The starting design is a 121-residue nanobody set against the small subunit of molybdopterin converting factor from Chloracidobacterium.

Target sequence: MAVTIELSSVYLPLTDNQRAVTVEATTVGEALRKLTEKYTKLSKEIYNGRGLRQPSVSIYVNSRDINTLDDINTRLENGDVVTVVPSVGWKRPYGTI

Starting design: ELQLVESGGGLVQAGGSLTVSCAASGSTSRILKMGWSRQAPGKERELVAEITNDGRTNYADTVKGRFTISRDNAKNTLYLQMNSLKPEDTAMYYCAAITLDSRGLPEDPYWGQGTQVTVSG

Backbone model:
């Protein structure tokens, strides 16, 4: 089952300028793990030193924030898109004052 | 294209109350989530509160029980009611929103320019 992960443009320096990555995954946690294994510099943006998700990053499955679902255990289906963007109220991305 | 404009900041005595507002204009029909952050001089920006389109709220521990986030969907306006204010609440308060694109996927947040809240003791 292939899942597309779409990334905010602010993460381009950490992903060799890739905005989208395809991984084989059945849960959000598995998808994020494979993403950060491929792009290790991205790991610190998504996880803290204790392995917990950073509050500065929001994860969506399609239009739904995983905080309203089963978090990292949220199951994925064919055609789902996992979107990784900065959270409201945290550090500003590049291109904002 | 979404525009966010904060207002309502000012000087208030410790223990007082203040409401700040954020008016959203432009492509407001696709707003998924809105929130407030704040930045004090020399400090990192921090989340204060957020509210989803369906009304689910989240608060920073430092403001729980004192601050209330709410949204008037008819006016596309976000509010933060701040009670029992402390000098450490002094900061620039920023409004932010996440919208969906034409595919129904989240975009990078939009941020306002901020409104200053100063709490004197």
């Amino acid at each position: 089952m292939a899942v597309t992960i779409e990334l905010s443009s602010v993460y381009l320096p950490l992903t060799d300028n890739q905005r989208a990555v395809t991984v084989e995954a059945t849960t959000v946690g598995e998808a994020l793990r494979k993403l950060t294994e491929k792009y290790t510099k991205l790991s610190k943006e998504i996880y803290n030193g204790r392995g917990l998700r950073q509050p500065s990053v929001s994860i969506y499955v399609n239009s739904r924030d995983i905080n309203t679902l089963d978090d990292i255990n949220t199951r994925l289906e064919n055609g789902d898109v996992v979107t990784v963007v900065p959270s409201v109220g945290w550090k500003r991305p590049y291109g904002t004052i | 294209e979404l525009q966010l404009v904060e207002s309502g900041g000012g000087l208030v005595q410790a223990g007082g109350s203040l409401t700040v507002s954020c008016a959203a204009s432009g492509s407001t029909s696709r707003i998924l989530k809105m929130g407030w952050s704040r930045q004090a001089p020399g400090k990192e920006r921090e989340l204060v509160a957020e509210i989803t389109n369906d009304g689910r709220t989240n608060y920073a521990d430092t403001v729980k029980g004192r601050f209330t986030i709410s949204r008037d969907n008819a006016k596309n306006t976000l509010y933060l009611q701040m009670n029992s204010l402390k000098p450490e609440d002094t900061a620039m308060y920023y409004c932010a929103a996440i919208t969906l694109d034409s595919r129904g996927l989240p975009e990078d947040p939009y941020w306002g320019q901020g409104t200053q809240v100063t709490v004197s003791g």

All structures and binding outcomes here are computed, not measured. Numbering is sequential along each chain and follows no antibody scheme.

CDR3 makes most of the contacts. Its Ile98, Leu105, Pro106 and Pro109 cover target strand residues Tyr60, Val81, Thr83 and Pro86, while Arg103 forms a salt bridge with target Glu6 and Asp108 hydrogen-bonds to target Ser8. In CDR1, Lys33 pairs with target Asp65, and the framework rests against the target loop around Gly89. Each round mutates the parent sequence, the best design so far, which is replaced only when a variant improves on it.

## Round 1: positions 52 and 107

Mutating threonine 52 to tyrosine and glutamate 107 to arginine is predicted to be neutral for binding, so the parent stays. Unlike the threonine, Tyr52 hydrogen-bonds to target Asp65 and Asn67, while position 107 still only grazes target Val85. Packing lost elsewhere, on target Val88 and Gly89, may offset the gain.

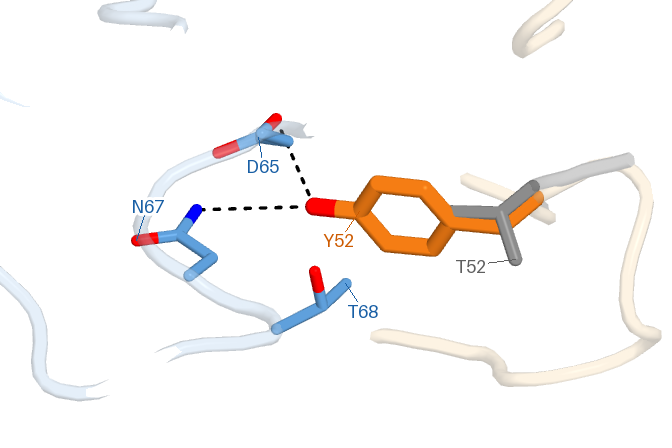
Threonine 52 to tyrosine, with the old side chain gray, the new one orange, and target Asp65, Asn67 and Thr68 blue. In every panel, a dashed line is a polar contact in that particular model; the text counts only contacts that most of the models share.

## Round 2: positions 106 and 109

Changing proline 106 to valine and proline 109 to phenylalanine loosens the binder's modelled hold. Val106 gives up the packing on target Tyr60 and Thr83, although Phe109 adds target Val10. The binder shifts and loses its salt bridge to target Asp65, perhaps because the rigid prolines were shaping CDR3.

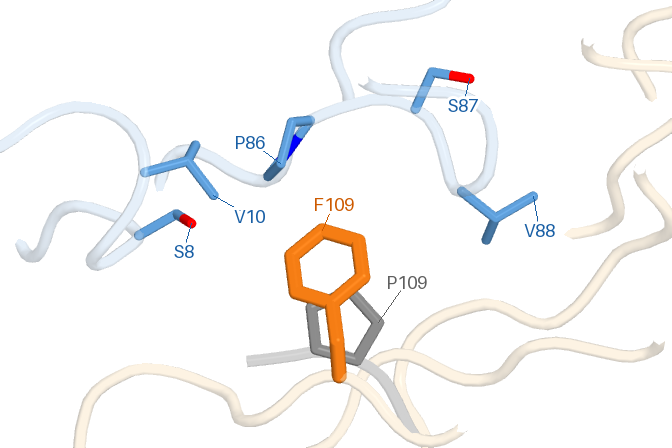
Proline 109 to phenylalanine near target Val10 and Pro86, with the old binder laid onto the new pose.

## Round 3: positions 32 and 105

The variant with leucine 32 to phenylalanine and leucine 105 to valine is predicted to be a much weaker binder than the parent. Phe32 still meets target Tyr60, but the shorter Val105 trades target Asn62 and Val81 for Thr83. Binder Ile98 and Leu100 also lose contacts, suggesting a poorly seated CDR3.

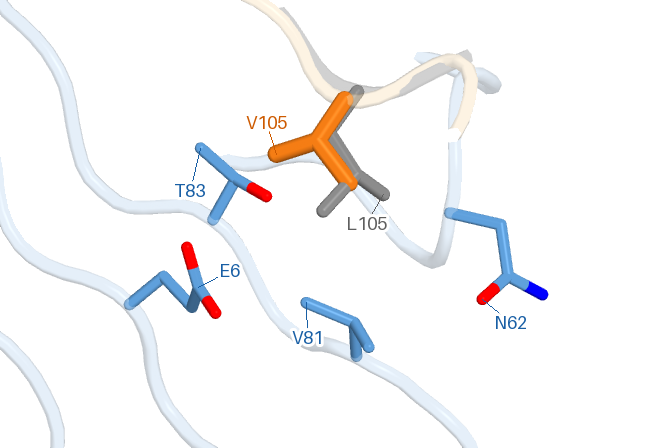
Leucine 105 to valine near target Asn62, Val81 and Thr83.

## Round 4: positions 32 and 109

Leucine 32 to phenylalanine with proline 109 to leucine is expected to show weaker binding. Phe32 again keeps target Tyr60, while position 109 moves from target Pro86 to Val88. As in round 3, binder Ile98 and Leu100 lose packing, so the shared phenylalanine may be crowding them, though it is never tested alone.

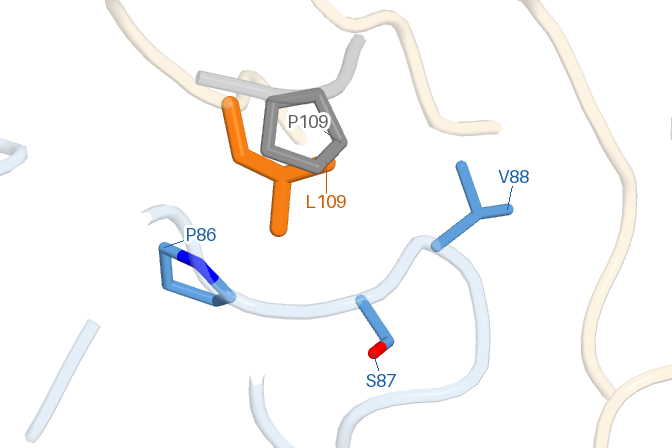
Proline 109 to leucine near target Pro86, Ser87 and Val88.

## Round 5: positions 33 and 52

Lysine 33 to asparagine with threonine 52 to tyrosine is a predicted upgrade to binding, and this variant becomes the parent sequence. Asn33 replaces the salt bridge with hydrogen bonds to target Tyr60 and Asp65. Tyr52 lies across target Asp65, Asn67 and Thr68 and hydrogen-bonds to Asn67. Since the tyrosine brings no net gain in round 1, it may work better beside the smaller asparagine, or the asparagine may supply the benefit itself.

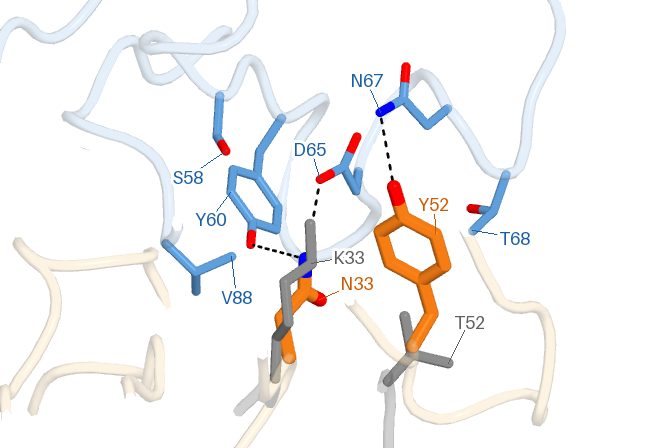
Lysine 33 to asparagine and threonine 52 to tyrosine near target Tyr60, Asp65, Asn67 and Thr68.

## Round 6: positions 54 and 100

Aspartate 54 to serine and leucine 100 to arginine leave the computed hold far looser. Ser54 exchanges packing on target Thr68 for a hydrogen bond to Asp65, and Arg100 only brushes target Ser63, where leucine was seated. The pose changes, possibly to accommodate the long, charged arginine, and binder Asn33 and Tyr52 lose contacts with target Asp65.

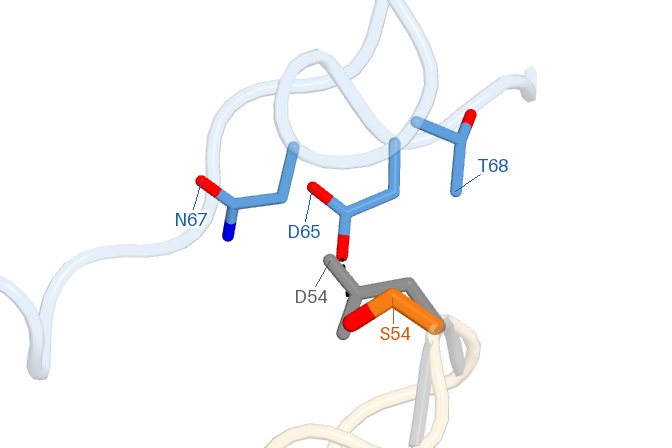
Aspartate 54 to serine near target Asp65, Asn67 and Thr68, with the old binder laid onto the new pose.

## Round 7: positions 56 and 98

With arginine 56 to serine and isoleucine 98 to leucine, the nanobody is modelled as a weaker binder. Ser56 appears too short to keep the hydrogen bond to the backbone of target Thr68. Leu98 retains target Tyr60 but not Val88, and binder Tyr52 lets go of target Asn67.

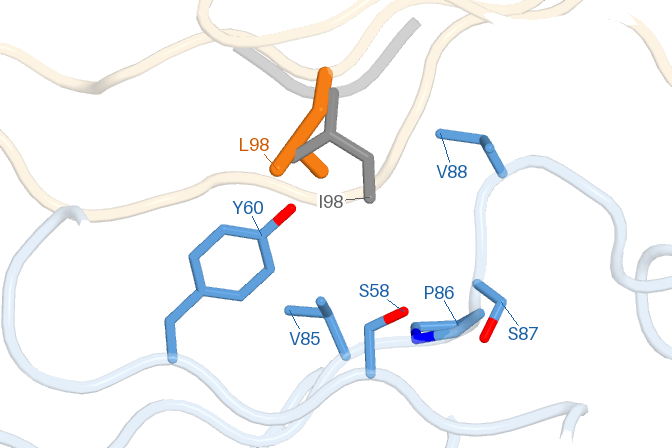
Isoleucine 98 to leucine near target Tyr60 and Val88.

## Round 8: positions 50 and 52

Glutamate 50 to phenylalanine with tyrosine 52 to asparagine is expected to bind far more weakly. In the parent, Glu50 lies against target Val88 and Tyr52 covers the patch around target Asn67. The variant cannot be placed reliably, so new contacts cannot explain the result.

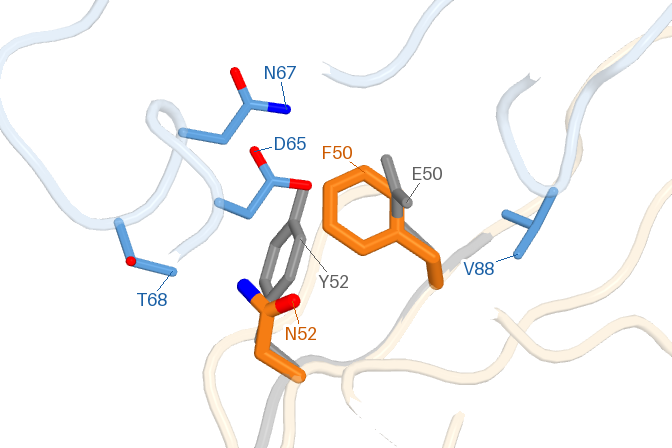
Glutamate 50 to phenylalanine and tyrosine 52 to asparagine, laid onto the earlier pose near target Asp65, Asn67, Thr68 and Val88.

## Round 9: positions 32 and 107

Leucine 32 to histidine with glutamate 107 to arginine counts as a computed upgrade, and both mutations enter the parent sequence. Polar His32 swaps packing on target Tyr60 for a hydrogen bond to the backbone of target Ser63, while binder Asn33 loses its bond to target Asp65. Arg107 only skims target Val85. The new hydrogen bond is a plausible cause, but the charge reversal may also contribute.

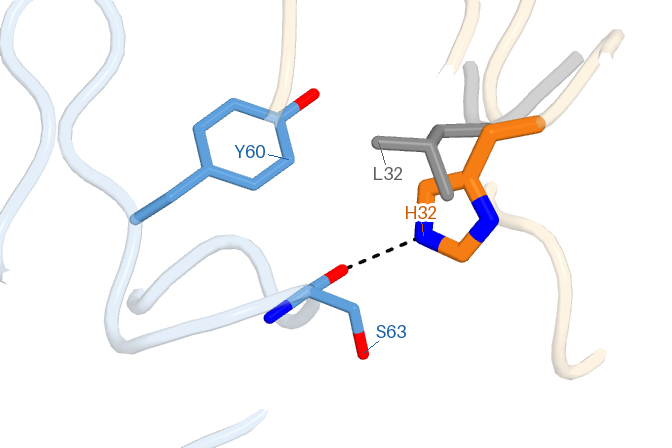
Leucine 32 to histidine near target Tyr60 and Ser63.

## Round 10: positions 100 and 108

Leucine 100 to serine and aspartate 108 to asparagine greatly loosen the predicted hold. Neither new residue keeps a steady contact, which removes packing on target Ser63 and Pro86 and the hydrogen bond to target Ser8. Serine probably lacks the necessary bulk, and a neutral amide may accept that bond less well than a carboxylate.

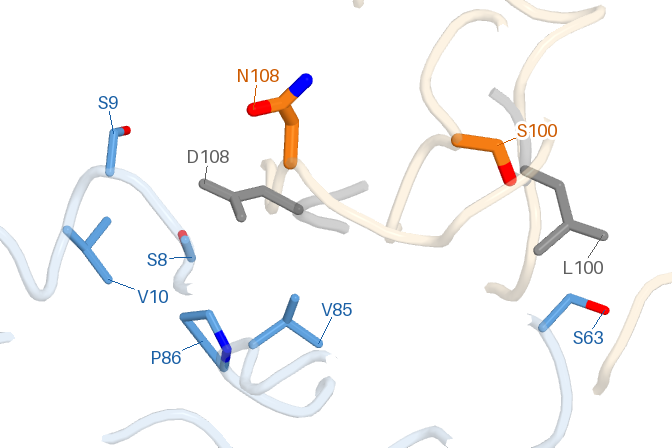
Leucine 100 to serine and aspartate 108 to asparagine near target Ser8, Ser63 and Pro86.

## Round 11: positions 106 and 109

Proline 106 to tyrosine with proline 109 to alanine gives a much weaker binder in the model. Ala109 stays on target Pro86, but Tyr106 leaves target Tyr60 and Thr83 for the region around target Leu7 and Arg19. The binder repositions, breaking the hydrogen bonds from its His32 and Asn33, which suggests that the large ring does not fit the proline's site.

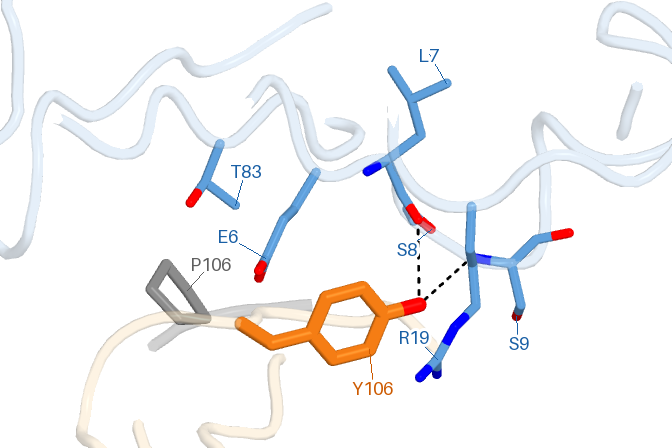
Proline 106 to tyrosine near target Glu6, Leu7, Ser8 and Arg19, with the old binder laid onto the new pose.

## Round 12: positions 32 and 107

Histidine 32 to glutamine with arginine 107 to phenylalanine is expected to show weaker binding than the parent. Gln32 preserves the bond to the target Ser63 backbone and adds packing on target Tyr60, while Phe107 remains marginal to the interface. These contacts do not explain the decline.

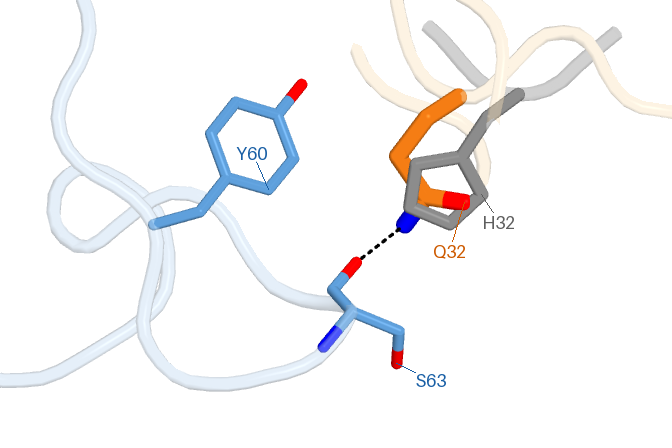
Histidine 32 to glutamine near target Tyr60 and Ser63.

## Round 13: positions 103 and 106

Arginine 103 to lysine with proline 106 to leucine is a large predicted downgrade. The parent residues supply the salt bridge to target Glu6 and packing on target Tyr60 and Thr83. No dependable pose emerges for the variant, so keeping the positive charge is evidently insufficient in this pairing.

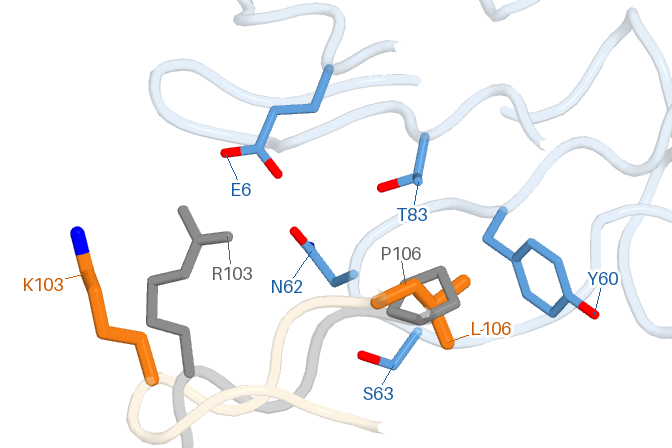
Arginine 103 to lysine and proline 106 to leucine near target Glu6, Tyr60 and Thr83.

## Round 14: positions 100 and 108

Leucine 100 to isoleucine and aspartate 108 to serine leave the modelled grip looser. Ile100 loses target Ser63, hinting that side-chain shape matters as well as hydrophobicity. Ser108 loses target Pro86 but still hydrogen-bonds to target Ser8, which may be why the penalty is smaller than in round 10.

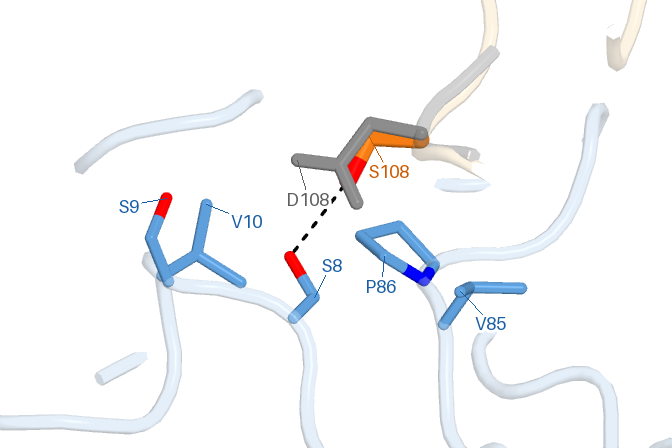
Aspartate 108 to serine near target Ser8 and Pro86.

## Round 15: positions 107 and 109

The variant with arginine 107 to tyrosine and proline 109 to glutamine is computed to be a far weaker binder. Tyr107 gains a hydrogen bond to target Arg19, and Gln109 gains one to the target Ser87 backbone. However, binder positions 108 and 109 both come off target Pro86, and the new polar contacts apparently fail to compensate.

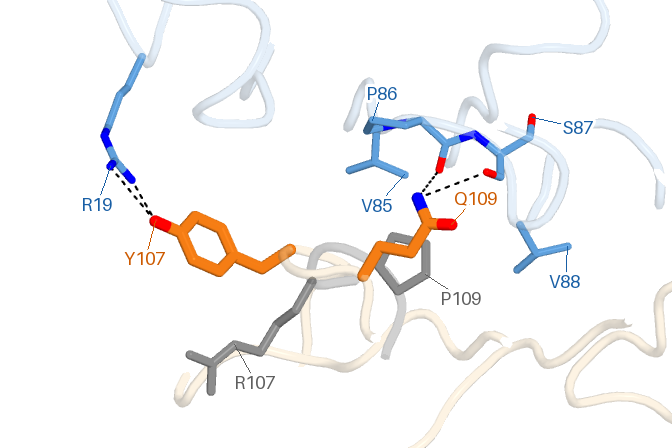
Arginine 107 to tyrosine and proline 109 to glutamine near target Arg19, Pro86 and Ser87.

## Round 16: positions 33 and 105

Asparagine 33 to lysine with leucine 105 to valine is expected to weaken binding sharply. The mutations replace the residue that hydrogen-bonds to target Tyr60 and shorten the one touching target Asn62 and Val81. The variant's placement is too uncertain to show which matters more.

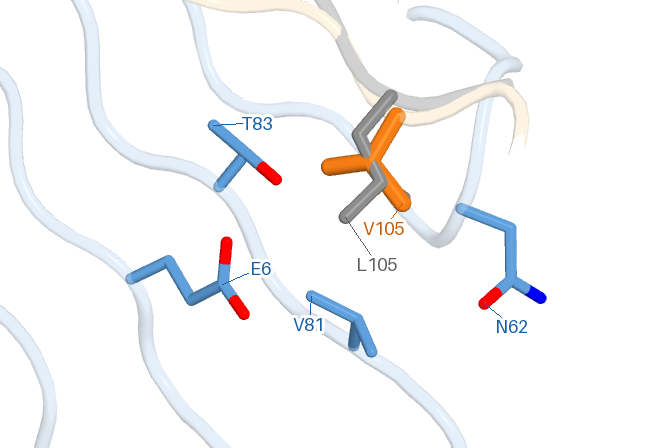
Leucine 105 to valine near target Asn62, Val81 and Thr83.

## Round 17: positions 105 and 107

Leucine 105 to valine with arginine 107 to leucine amounts to a predicted downgrade. Val105 keeps target Val81 and gains Thr83 but loses Asn62, while Leu107 scarcely meets target Val85. Target Asn62 is also lost in round 3, suggesting that leucine's reach matters at binder position 105.

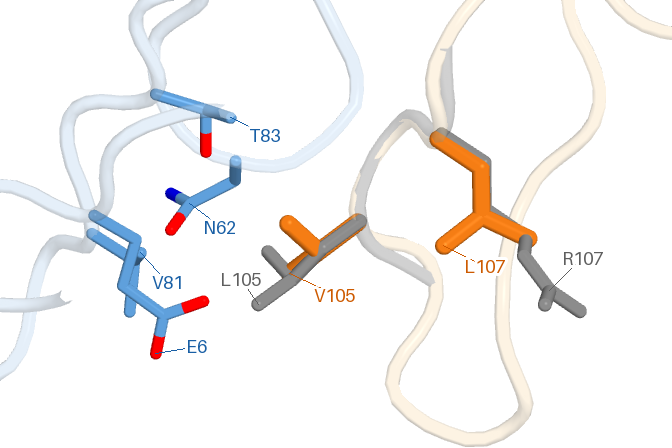
Leucine 105 to valine and arginine 107 to leucine near target Asn62, Val81 and Thr83.

## Round 18: positions 105 and 106

Leucine 105 to valine and proline 106 to tyrosine leave the predicted hold much looser. The model finds no reliable arrangement for this complex. Altering both neighbors probably disrupts their joint packing across target Tyr60, Asn62, Val81 and Thr83.

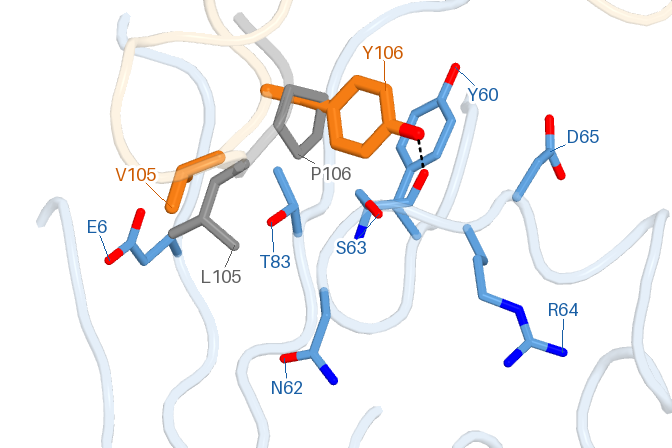
Leucine 105 to valine and proline 106 to tyrosine near target Tyr60, Asn62 and Thr83.

## Final design

The best design is the round 9 variant: ELQLVESGGGLVQAGGSLTVSCAASGSTSRIHNMGWSRQAPGKERELVAEIYNDGRTNYADTVKGRFTISRDNAKNTLYLQMNSLKPEDTAMYYCAAITLDSRGLPRDPYWGQGTQVTVSG

It carries leucine 32 to histidine, lysine 33 to asparagine, threonine 52 to tyrosine and glutamate 107 to arginine. Its interface is modelled with confidence, and it is predicted to bind far better than the starting design.

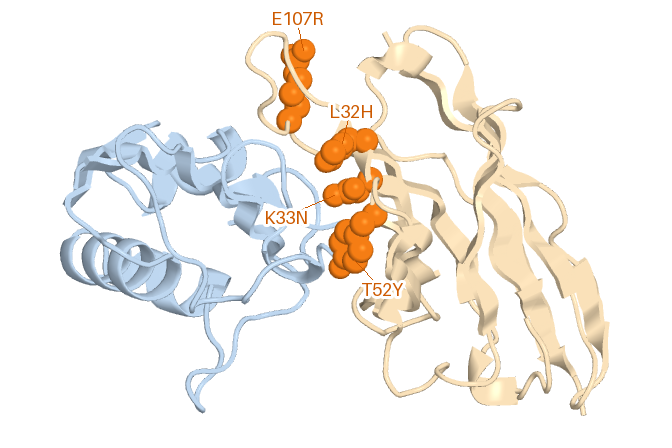
The final complex, with the target pale blue, the binder pale orange and side chains that differ from the start as orange spheres.

## What the target wants from a binder

The predictions favor polar side chains in CDR1, with His32 hydrogen-bonding to the target Ser63 backbone and Asn33 to target Tyr60. In CDR2 they favor an aromatic Tyr52 over target Asp65, Asn67 and Thr68, and a long Arg56 reaching the target backbone. Because the mutations come in pairs, these individual preferences are inferences.

In CDR3 the predictions favor keeping the original nonpolar contacts: Ile98 on target Tyr60, Leu100 on target Ser63, Leu105 on target Asn62 and Val81, Pro106 on target Tyr60 and Thr83, and Pro109 on target Pro86. Charged Arg103 and Asp108 tie the loop to target Glu6 and Ser8, while Arg107 is retained without a clear contact role. The changes to avoid are replacing either proline, shortening Leu105, or altering Leu100 and Asp108. Every such variant is predicted to bind more weakly, even when it gains hydrogen bonds.